Nanobody binding to the UPF0102 protein HC341_14435

The nanobody covers one face of a helix in the gammaproteobacterial UPF0102 protein HC341_14435, along with the loop after it, an adjacent strand and the end of the chain. This surface mixes hydrophobic side chains with polar and charged ones.

Target sequence: MTDSSRRERGRTQEERARRYLEGQGLHLRERNFLARGGELDLIMDHGDTLVFVEVRFRADARHGGALASIGRGKQQRIIRAALAYLQQRRLDRPCRFDVVALDDDNLEWIRDAFQAD

Starting nanobody: QVQLVESGGGLVQAGGSLRLACIASGRASSIKTMAWFRQAPGKEREFVAAIILKLDYTYYGESVKGRFTISRDNAKNTVYLQMNRLKPEDTAVYFCAATERRFFLPERPESYAFWGQGTQVTVSS

In silico complex, binder last:
Amino acid sequence: MTDSSRRERGRTQEERARRYLEGQGLHLRERNFLARGGELDLIMDHGDTLVFVEVRFRADARHGGALASIGRGKQQRIIRAALAYLQQRRLDRPCRFDVVALDDDNLEWIRDAFQAD
Amino acid sequence: QVQLVESGGGLVQAGGSLRLACIASGRASSIKTMAWFRQAPGKEREFVAAIILKLDYTYYGESVKGRFTISRDNAKNTVYLQMNRLKPEDTAVYFCAATERRFFLPERPESYAFWGQGTQVTVSS
Repeated sequence: MTDSSRRERGRTQEERARRYLEGQGLHLRERNFLARGGELDLIMDHGDTLVFVEVRFRADARHGGALASIGRGKQQRIIRAALAYLQQRRLDRPCRFDVVALDDDNLEWIRDAFQAD
Repeated sequence: QVQLVESGGGLVQAGGSLRLACIASGRASSIKTMAWFRQAPGKEREFVAAIILKLDYTYYGESVKGRFTISRDNAKNTVYLQMNRLKPEDTAVYFCAATERRFFLPERPESYAFWGQGTQVTVSS
């Protein structure tokens, strides 16, 4: 499997997540926002709430166990990128951090998967 | 209720340093962000610095970046402002502020629900 194929799979999984979430009433604002020390996969509106969505693909299908689980280091990087986004875009909105965990057959959406505080 | 008490203000020569402290008491466990603002006579209140307590994520006003450092005490609801290379333009009443809000724009005074009484910092030339 080439690097190009791996990146294409990642974009496909993000697109799967986006389509699902828009079907649930969220609306895309931006994707792939880069900040010092972190990246935001999908940034969406859900009503007046700004939702930062981390998309995870699991190649290991033995157990879904911690499909939505994100280590504290990754959580910190996501939170830091979100704070940068809010400041750069001058946004003062309620925020939420969601995870979409995917494999070839399943999609799990975890609302409010972790807290900034 | 949350009460904020500042200390550490005073008179200092230009080029000197001071360390301010702000202690939050009462129902302080709900506080997520603490900040420092300052106000010189005849001027608008100016954002100085803020810290998101559990993340140690910090913000600085442009006029103090590189000279001031905000930090917190892990064991207490206390934040500090270390002010180095002080200038006469830093002369002001320094106010501690706090909020229970998660994500917001930290430089806006209206984002903060709780305010201290202020401590005077005077920098002589």

Numbering is sequential along each chain and follows no antibody scheme. However plausible they look, the structures and binding effects here are all computed, not measured.

At the start, the binder's CDR2 residues Ile52, Tyr57 and Tyr59 lie along the helix. In CDR3, Phe103 sits among target Leu83, Leu86, Cys95, Phe97 and Ala116, while Leu105 rests on target Arg90, Leu91 and Asp92. Salt bridges link binder Glu107 to target Arg90, and binder Arg101 and Arg108 to target Asp92. Each step changes the incumbent, the best binder so far, and is compared with it.

Step 1. R102V brings a large predicted gain and is carried forward. Binder Arg102 only grazes target Gln115 and Asp117, and Val102 is similarly marginal against target Leu83 and Ala116. Such light contacts do not explain the size of the gain, though a compact nonpolar residue may suit the edge of this hydrophobic patch better than a long, charged one.

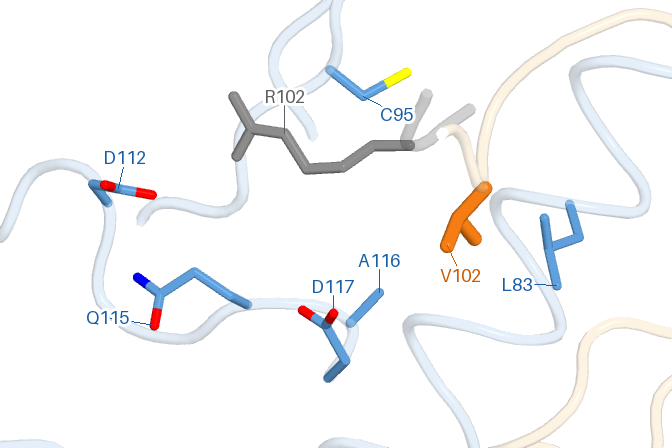
R102V near target Leu83, Gln115, Ala116 and Asp117, with the old side chain gray, the new one orange and target residues blue. Throughout, dashed lines are the polar contacts of just the one model drawn; only those that persist from model to model count as bonds in the text.

Step 2. With I52V, P106L and S111N, predicted affinity increases, and this variant becomes the incumbent. Binder Val52 keeps the contact with target Leu83. Leu106 lies against target Gln87 as proline does, but adds a backbone hydrogen bond to it, plausibly because leucine has the amide hydrogen that proline lacks. Asn111 turns a faint contact with target Asp92 into a hydrogen bond. Elsewhere, binder Tyr57 and Phe103 gain contacts, while Lys32 and Arg101 lose salt bridges. No single change can be given the credit.

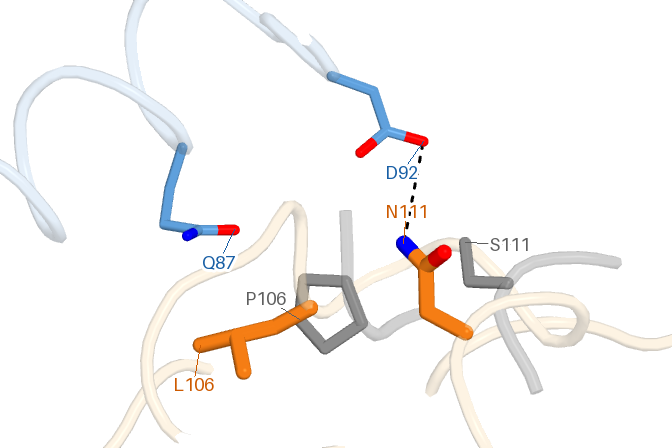
P106L and S111N with target Gln87 and Asp92.

Step 3. F103L and F104V together are predicted to be helpful, and both are kept. Binder Leu103 occupies the same hydrophobic pocket as phenylalanine, although it no longer reaches target Phe52 or Ile79. Val104 retains the backbone hydrogen bond to target Gln87, and Val102 settles against target Ala116. The smaller side chains may let CDR3 seat more comfortably, but this step does not separate their effects.

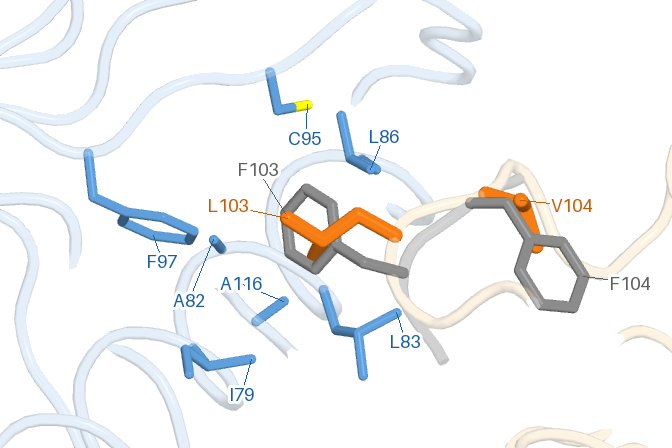
F103L and F104V with target Ile79, Leu83, Leu86, Phe97 and Ala116.

Step 4. L105F with L106D makes predicted binding much weaker, so the incumbent stays. Binder Leu105 normally spans target Gln87, Arg90, Leu91 and Asp92, with Leu106 also against Gln87. The variant cannot be placed reliably, leaving its contacts unknown. A rigid ring might crowd the target loop, and aspartate might be costly to shield from water.

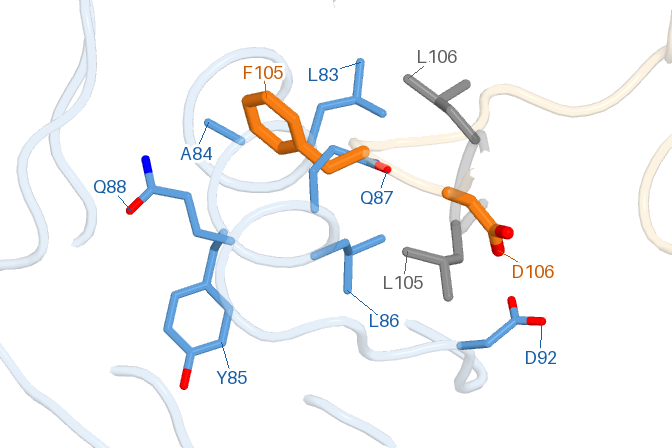
L105F and L106D overlaid on the incumbent's pose, near target Leu83, Gln87 and Asp92.

Step 5. K54S and E107S leave predicted affinity about the same and are not adopted. Binder Lys54 has no consistent partner, and Ser54 only brushes target Gln76. Ser107 gives up the glutamate's salt bridge to target Arg90 for a slight contact with Gln87. That bridge appears dispensable, perhaps because water satisfies the charges nearly as well.

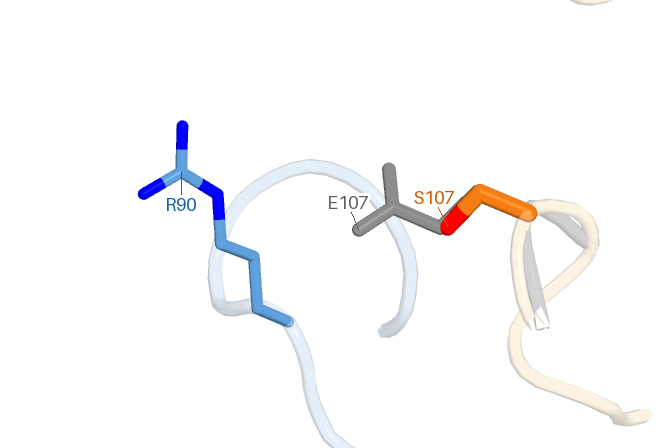
E107S beside target Arg90.

Step 6. Y57D paired with L105F gives a large predicted loss and is discarded. The changes replace the binder's ring against target Leu83 and Ala84 and its leucine against the target loop, and no dependable arrangement of the complex emerges. Sharing L105F with step 4 makes phenylalanine a suspect, although neither step tests it alone.

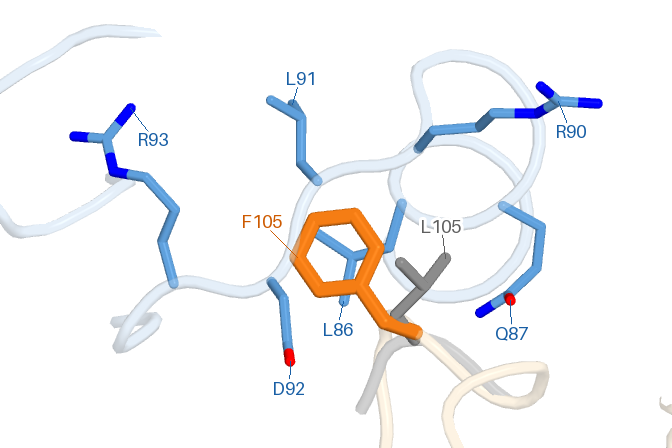
L105F superimposed on the incumbent's pose, with target Gln87, Arg90, Leu91 and Asp92.

Step 7. The variant with L105S and L106I is expected to be a weaker binder and is set aside. Binder Ile106 preserves both the side-chain contact and the backbone hydrogen bond with target Gln87. Ser105 keeps only target Asp92 among the leucine's partners, and binder Glu107 loses its salt bridge. Reduced nonpolar coverage at position 105 seems the likelier cause.

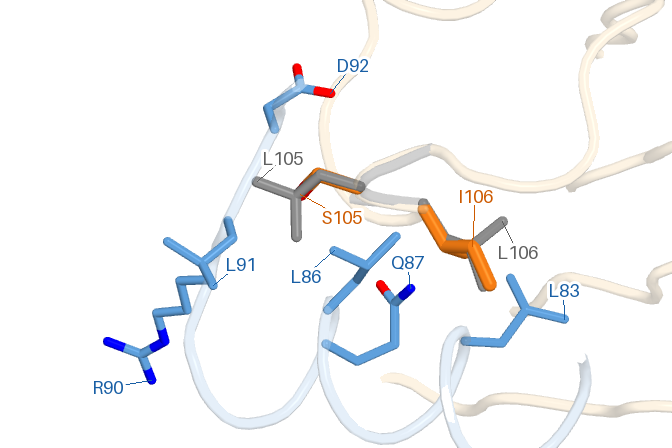
L105S and L106I with target Gln87, Arg90, Leu91 and Asp92.

Step 8. After V102I and L106T, predicted affinity decreases, and neither is kept. Binder Ile102 reaches target Leu83 as well as Ala116. Thr106 retains the backbone bond to target Gln87 and trades the leucine's nonpolar contact for another hydrogen bond. Binder Tyr57 leaves target Ala84 and bonds to Arg80. These contacts offer no clear explanation, and they show that extra hydrogen bonds need not improve a prediction.

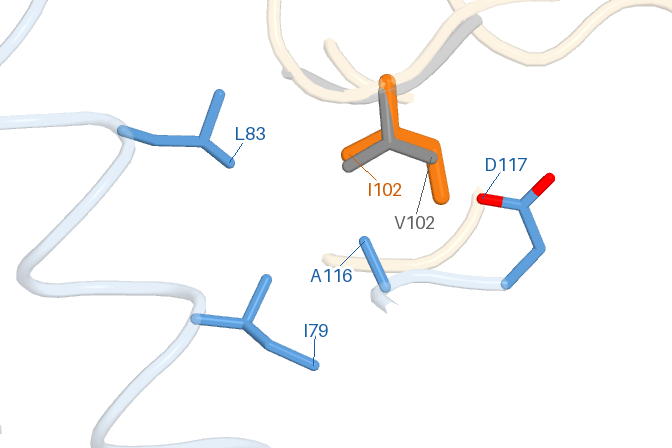
V102I among target Ile79, Leu83, Ala116 and Asp117.

Step 9. Combining L55K with L106T is predicted to be very harmful, and the incumbent stands. Binder Leu55 normally rests against target Gln76 and makes a backbone hydrogen bond to Arg80, but the variant's position is too uncertain to assign contacts. Since Thr106 allows a defined complex in step 8, suspicion falls on Lys55, whose charge could repel target Arg80.

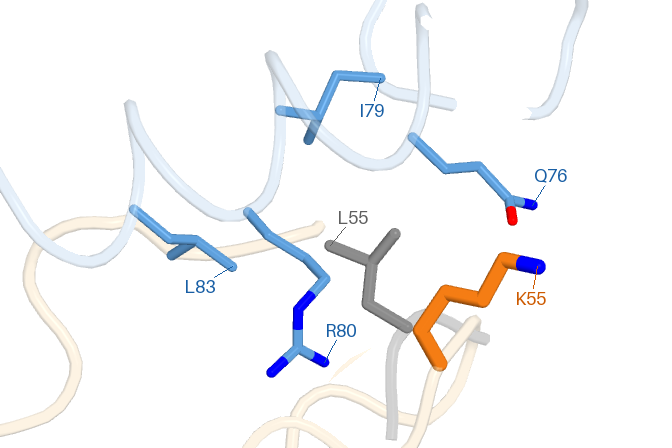
L55K overlaid on the incumbent's pose, near target Gln76, Ile79, Arg80 and Leu83.

Step 10. Y59I, L105P and R108L cause a large predicted loss and are dropped. Binder Ile59 scarcely reaches target Gln87, the tyrosine's partner. Pro105 holds target Leu91 and Asp92 but releases Gln87 and Arg90. Target Asp92 loses both its salt bridge with binder Arg108 and its hydrogen bond with Asn111. The interface thins in several places, so the blame cannot be divided.

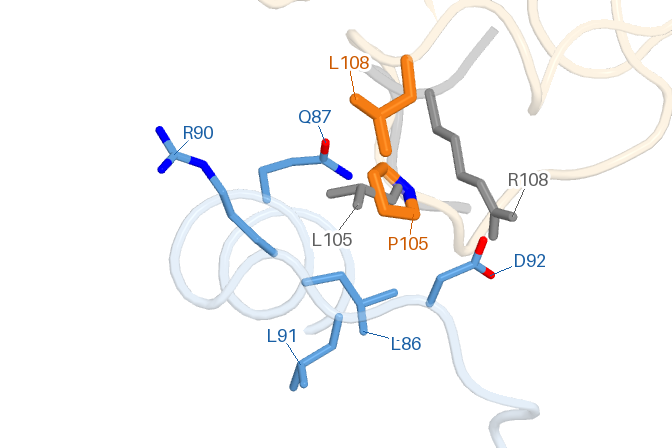
L105P and R108L with target Gln87, Arg90, Leu91 and Asp92.

Step 11. Y59F is predicted to be harmless, but offers no gain and is not retained. Binder Phe59 lies against target Gln87 just as tyrosine does, suggesting that the hydroxyl group contributes little here.

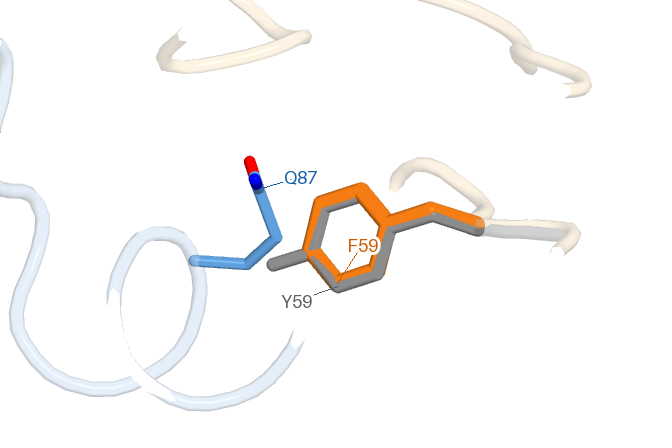
Y59F beside target Gln87.

Step 12. With K32L, V104F and L106V, predicted binding is far weaker, and all are rejected. In the incumbent, Lys32 just skims target Asp117, while the backbones of Val104 and Leu106 bond to target Gln87. The variant has no trustworthy placement, so the cause is unresolved. Phe104 makes its backbone bond in earlier designs, which cautions against blaming the ring alone.

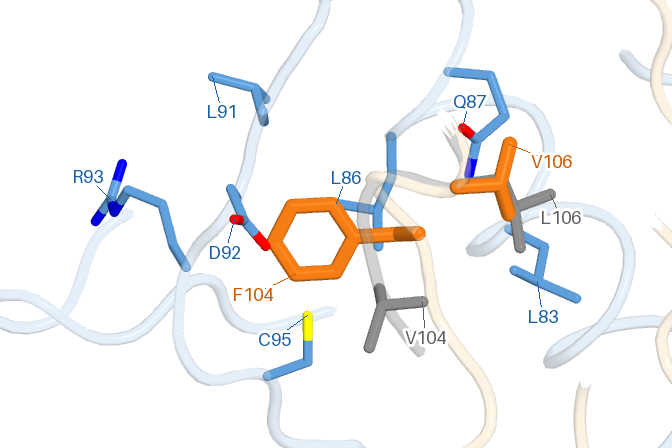
V104F and L106V superimposed on the incumbent's pose, near target Leu83, Leu86, Gln87 and Leu91.

Step 13. Y59Q, L105R and E107I sharply decrease predicted affinity, leaving the incumbent in place. Binder Gln59 still meets target Gln87. Arg105 shifts along the target loop, forming a salt bridge with Asp92, bonding to the Arg93 backbone and touching Pro94, while binder Ile107 exchanges the Arg90 bridge for contact with Asp92. Binder Tyr57 gains hydrogen bonds, but Val52 and Leu103 both lose target Leu83. The new polar contacts apparently cannot make up for poorer hydrophobic seating on the helix.

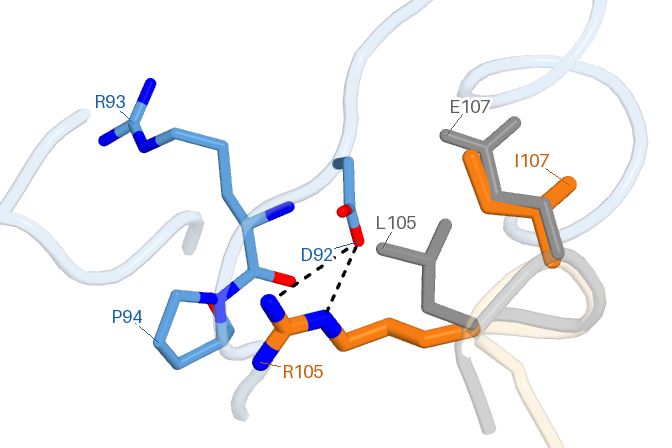
L105R and E107I with target Asp92, Arg93 and Pro94, the incumbent overlaid on the variant's pose.

Step 14. L105N alone is predicted to be very harmful and is not kept. Binder Asn105 makes only glancing contact with target Gln87 and Asp92 and leaves Arg90 and Leu91. The salt bridge from binder Glu107 also disappears, though step 5 suggests that this matters little. Asparagine is close to leucine in size, so the result points to a need for nonpolar character here.

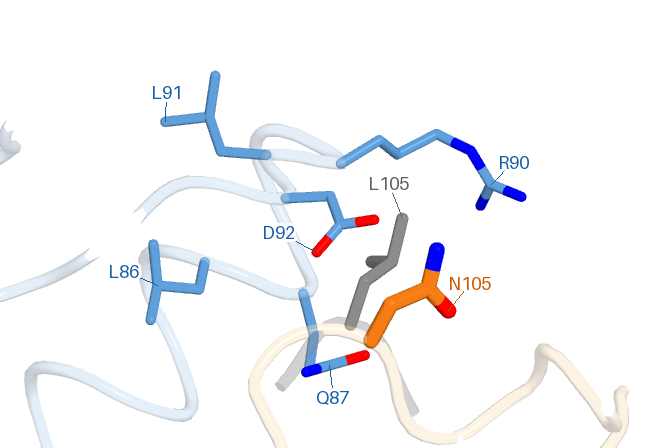
L105N among target Leu86, Gln87, Arg90, Leu91 and Asp92.

Step 15. L103F restores the starting residue, and predicted binding is weaker, so leucine stays. Binder Phe103 keeps all the leucine's partners and adds target Phe52, so lost contacts cannot be the reason. The pocket may accommodate a flexible aliphatic group more easily than a ring. This isolates part of step 3: with Val104 present, leucine is favored at position 103.

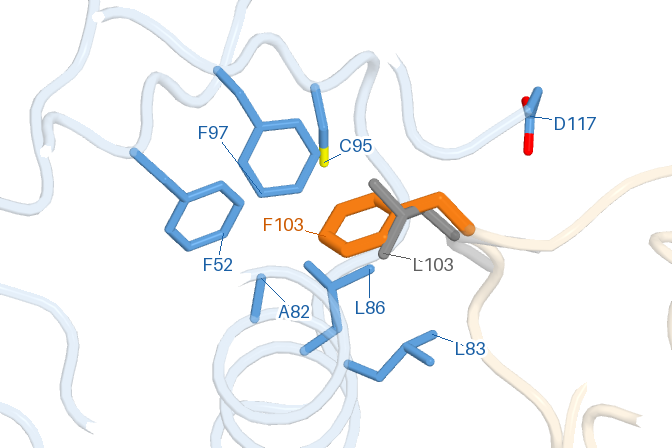
L103F with target Phe52, Ala82, Leu83, Leu86, Cys95 and Phe97.

Step 16. Y57T makes no appreciable difference to predicted affinity, and the incumbent remains. Binder Thr57 gives up the ring's contacts with target Leu83 and Ala84 and only brushes Arg80. Meanwhile, binder Tyr59 reaches target Leu83 and Arg108 lies against target Asp92, which may compensate.

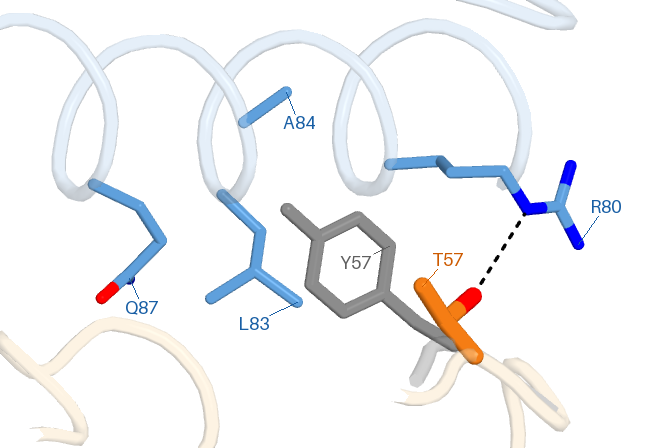
Y57T near target Arg80, Leu83, Ala84 and Gln87.

The best design overall is the one from step 3. It carries I52V, R102V, F103L, F104V, P106L and S111N, has a confidently modelled interface, and is expected to be a much stronger binder than the starting nanobody.

Final nanobody: QVQLVESGGGLVQAGGSLRLACIASGRASSIKTMAWFRQAPGKEREFVAAIVLKLDYTYYGESVKGRFTISRDNAKNTVYLQMNRLKPEDTAVYFCAATERVLVLLERPENYAFWGQGTQVTVSS

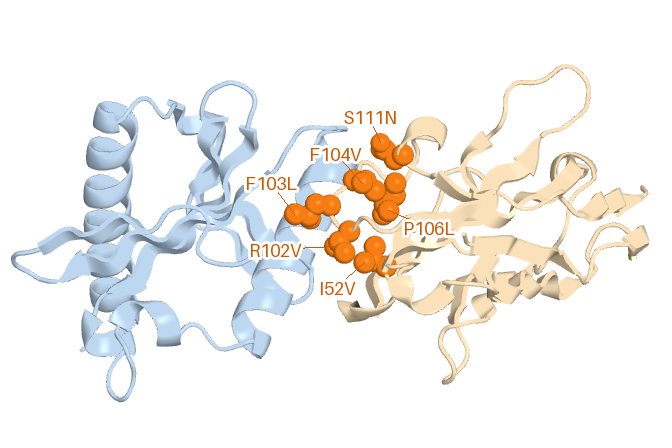
The whole final complex, with the target pale blue, the binder pale orange and side chains that differ from the start as orange spheres.

Against this target, the predictions favor a CDR3 built on modestly sized aliphatic side chains. The clearest evidence supports binder Val102 beside target Ala116, Leu103 in the pocket around target Leu83, Leu86 and Phe97, and Leu105 across target Gln87 and the following loop. The backbones of binder Val104 and Leu106 hold target Gln87, while Arg108 and Asn111 supply polar partners for target Asp92, although these positions are only tested in combinations.

CDR2 covers the helix with Val52, Leu55, Tyr57 and Tyr59. The predictions tolerate threonine at binder position 57, phenylalanine at 59, and serines at 54 and 107 together. They disfavor arginine at 102, phenylalanine at 103 and especially asparagine at 105, as well as every tested combination that replaces Leu55, Leu105 or Leu106. Overall, they favor preserving the hydrophobic fit over trading it for extra hydrogen bonds or salt bridges.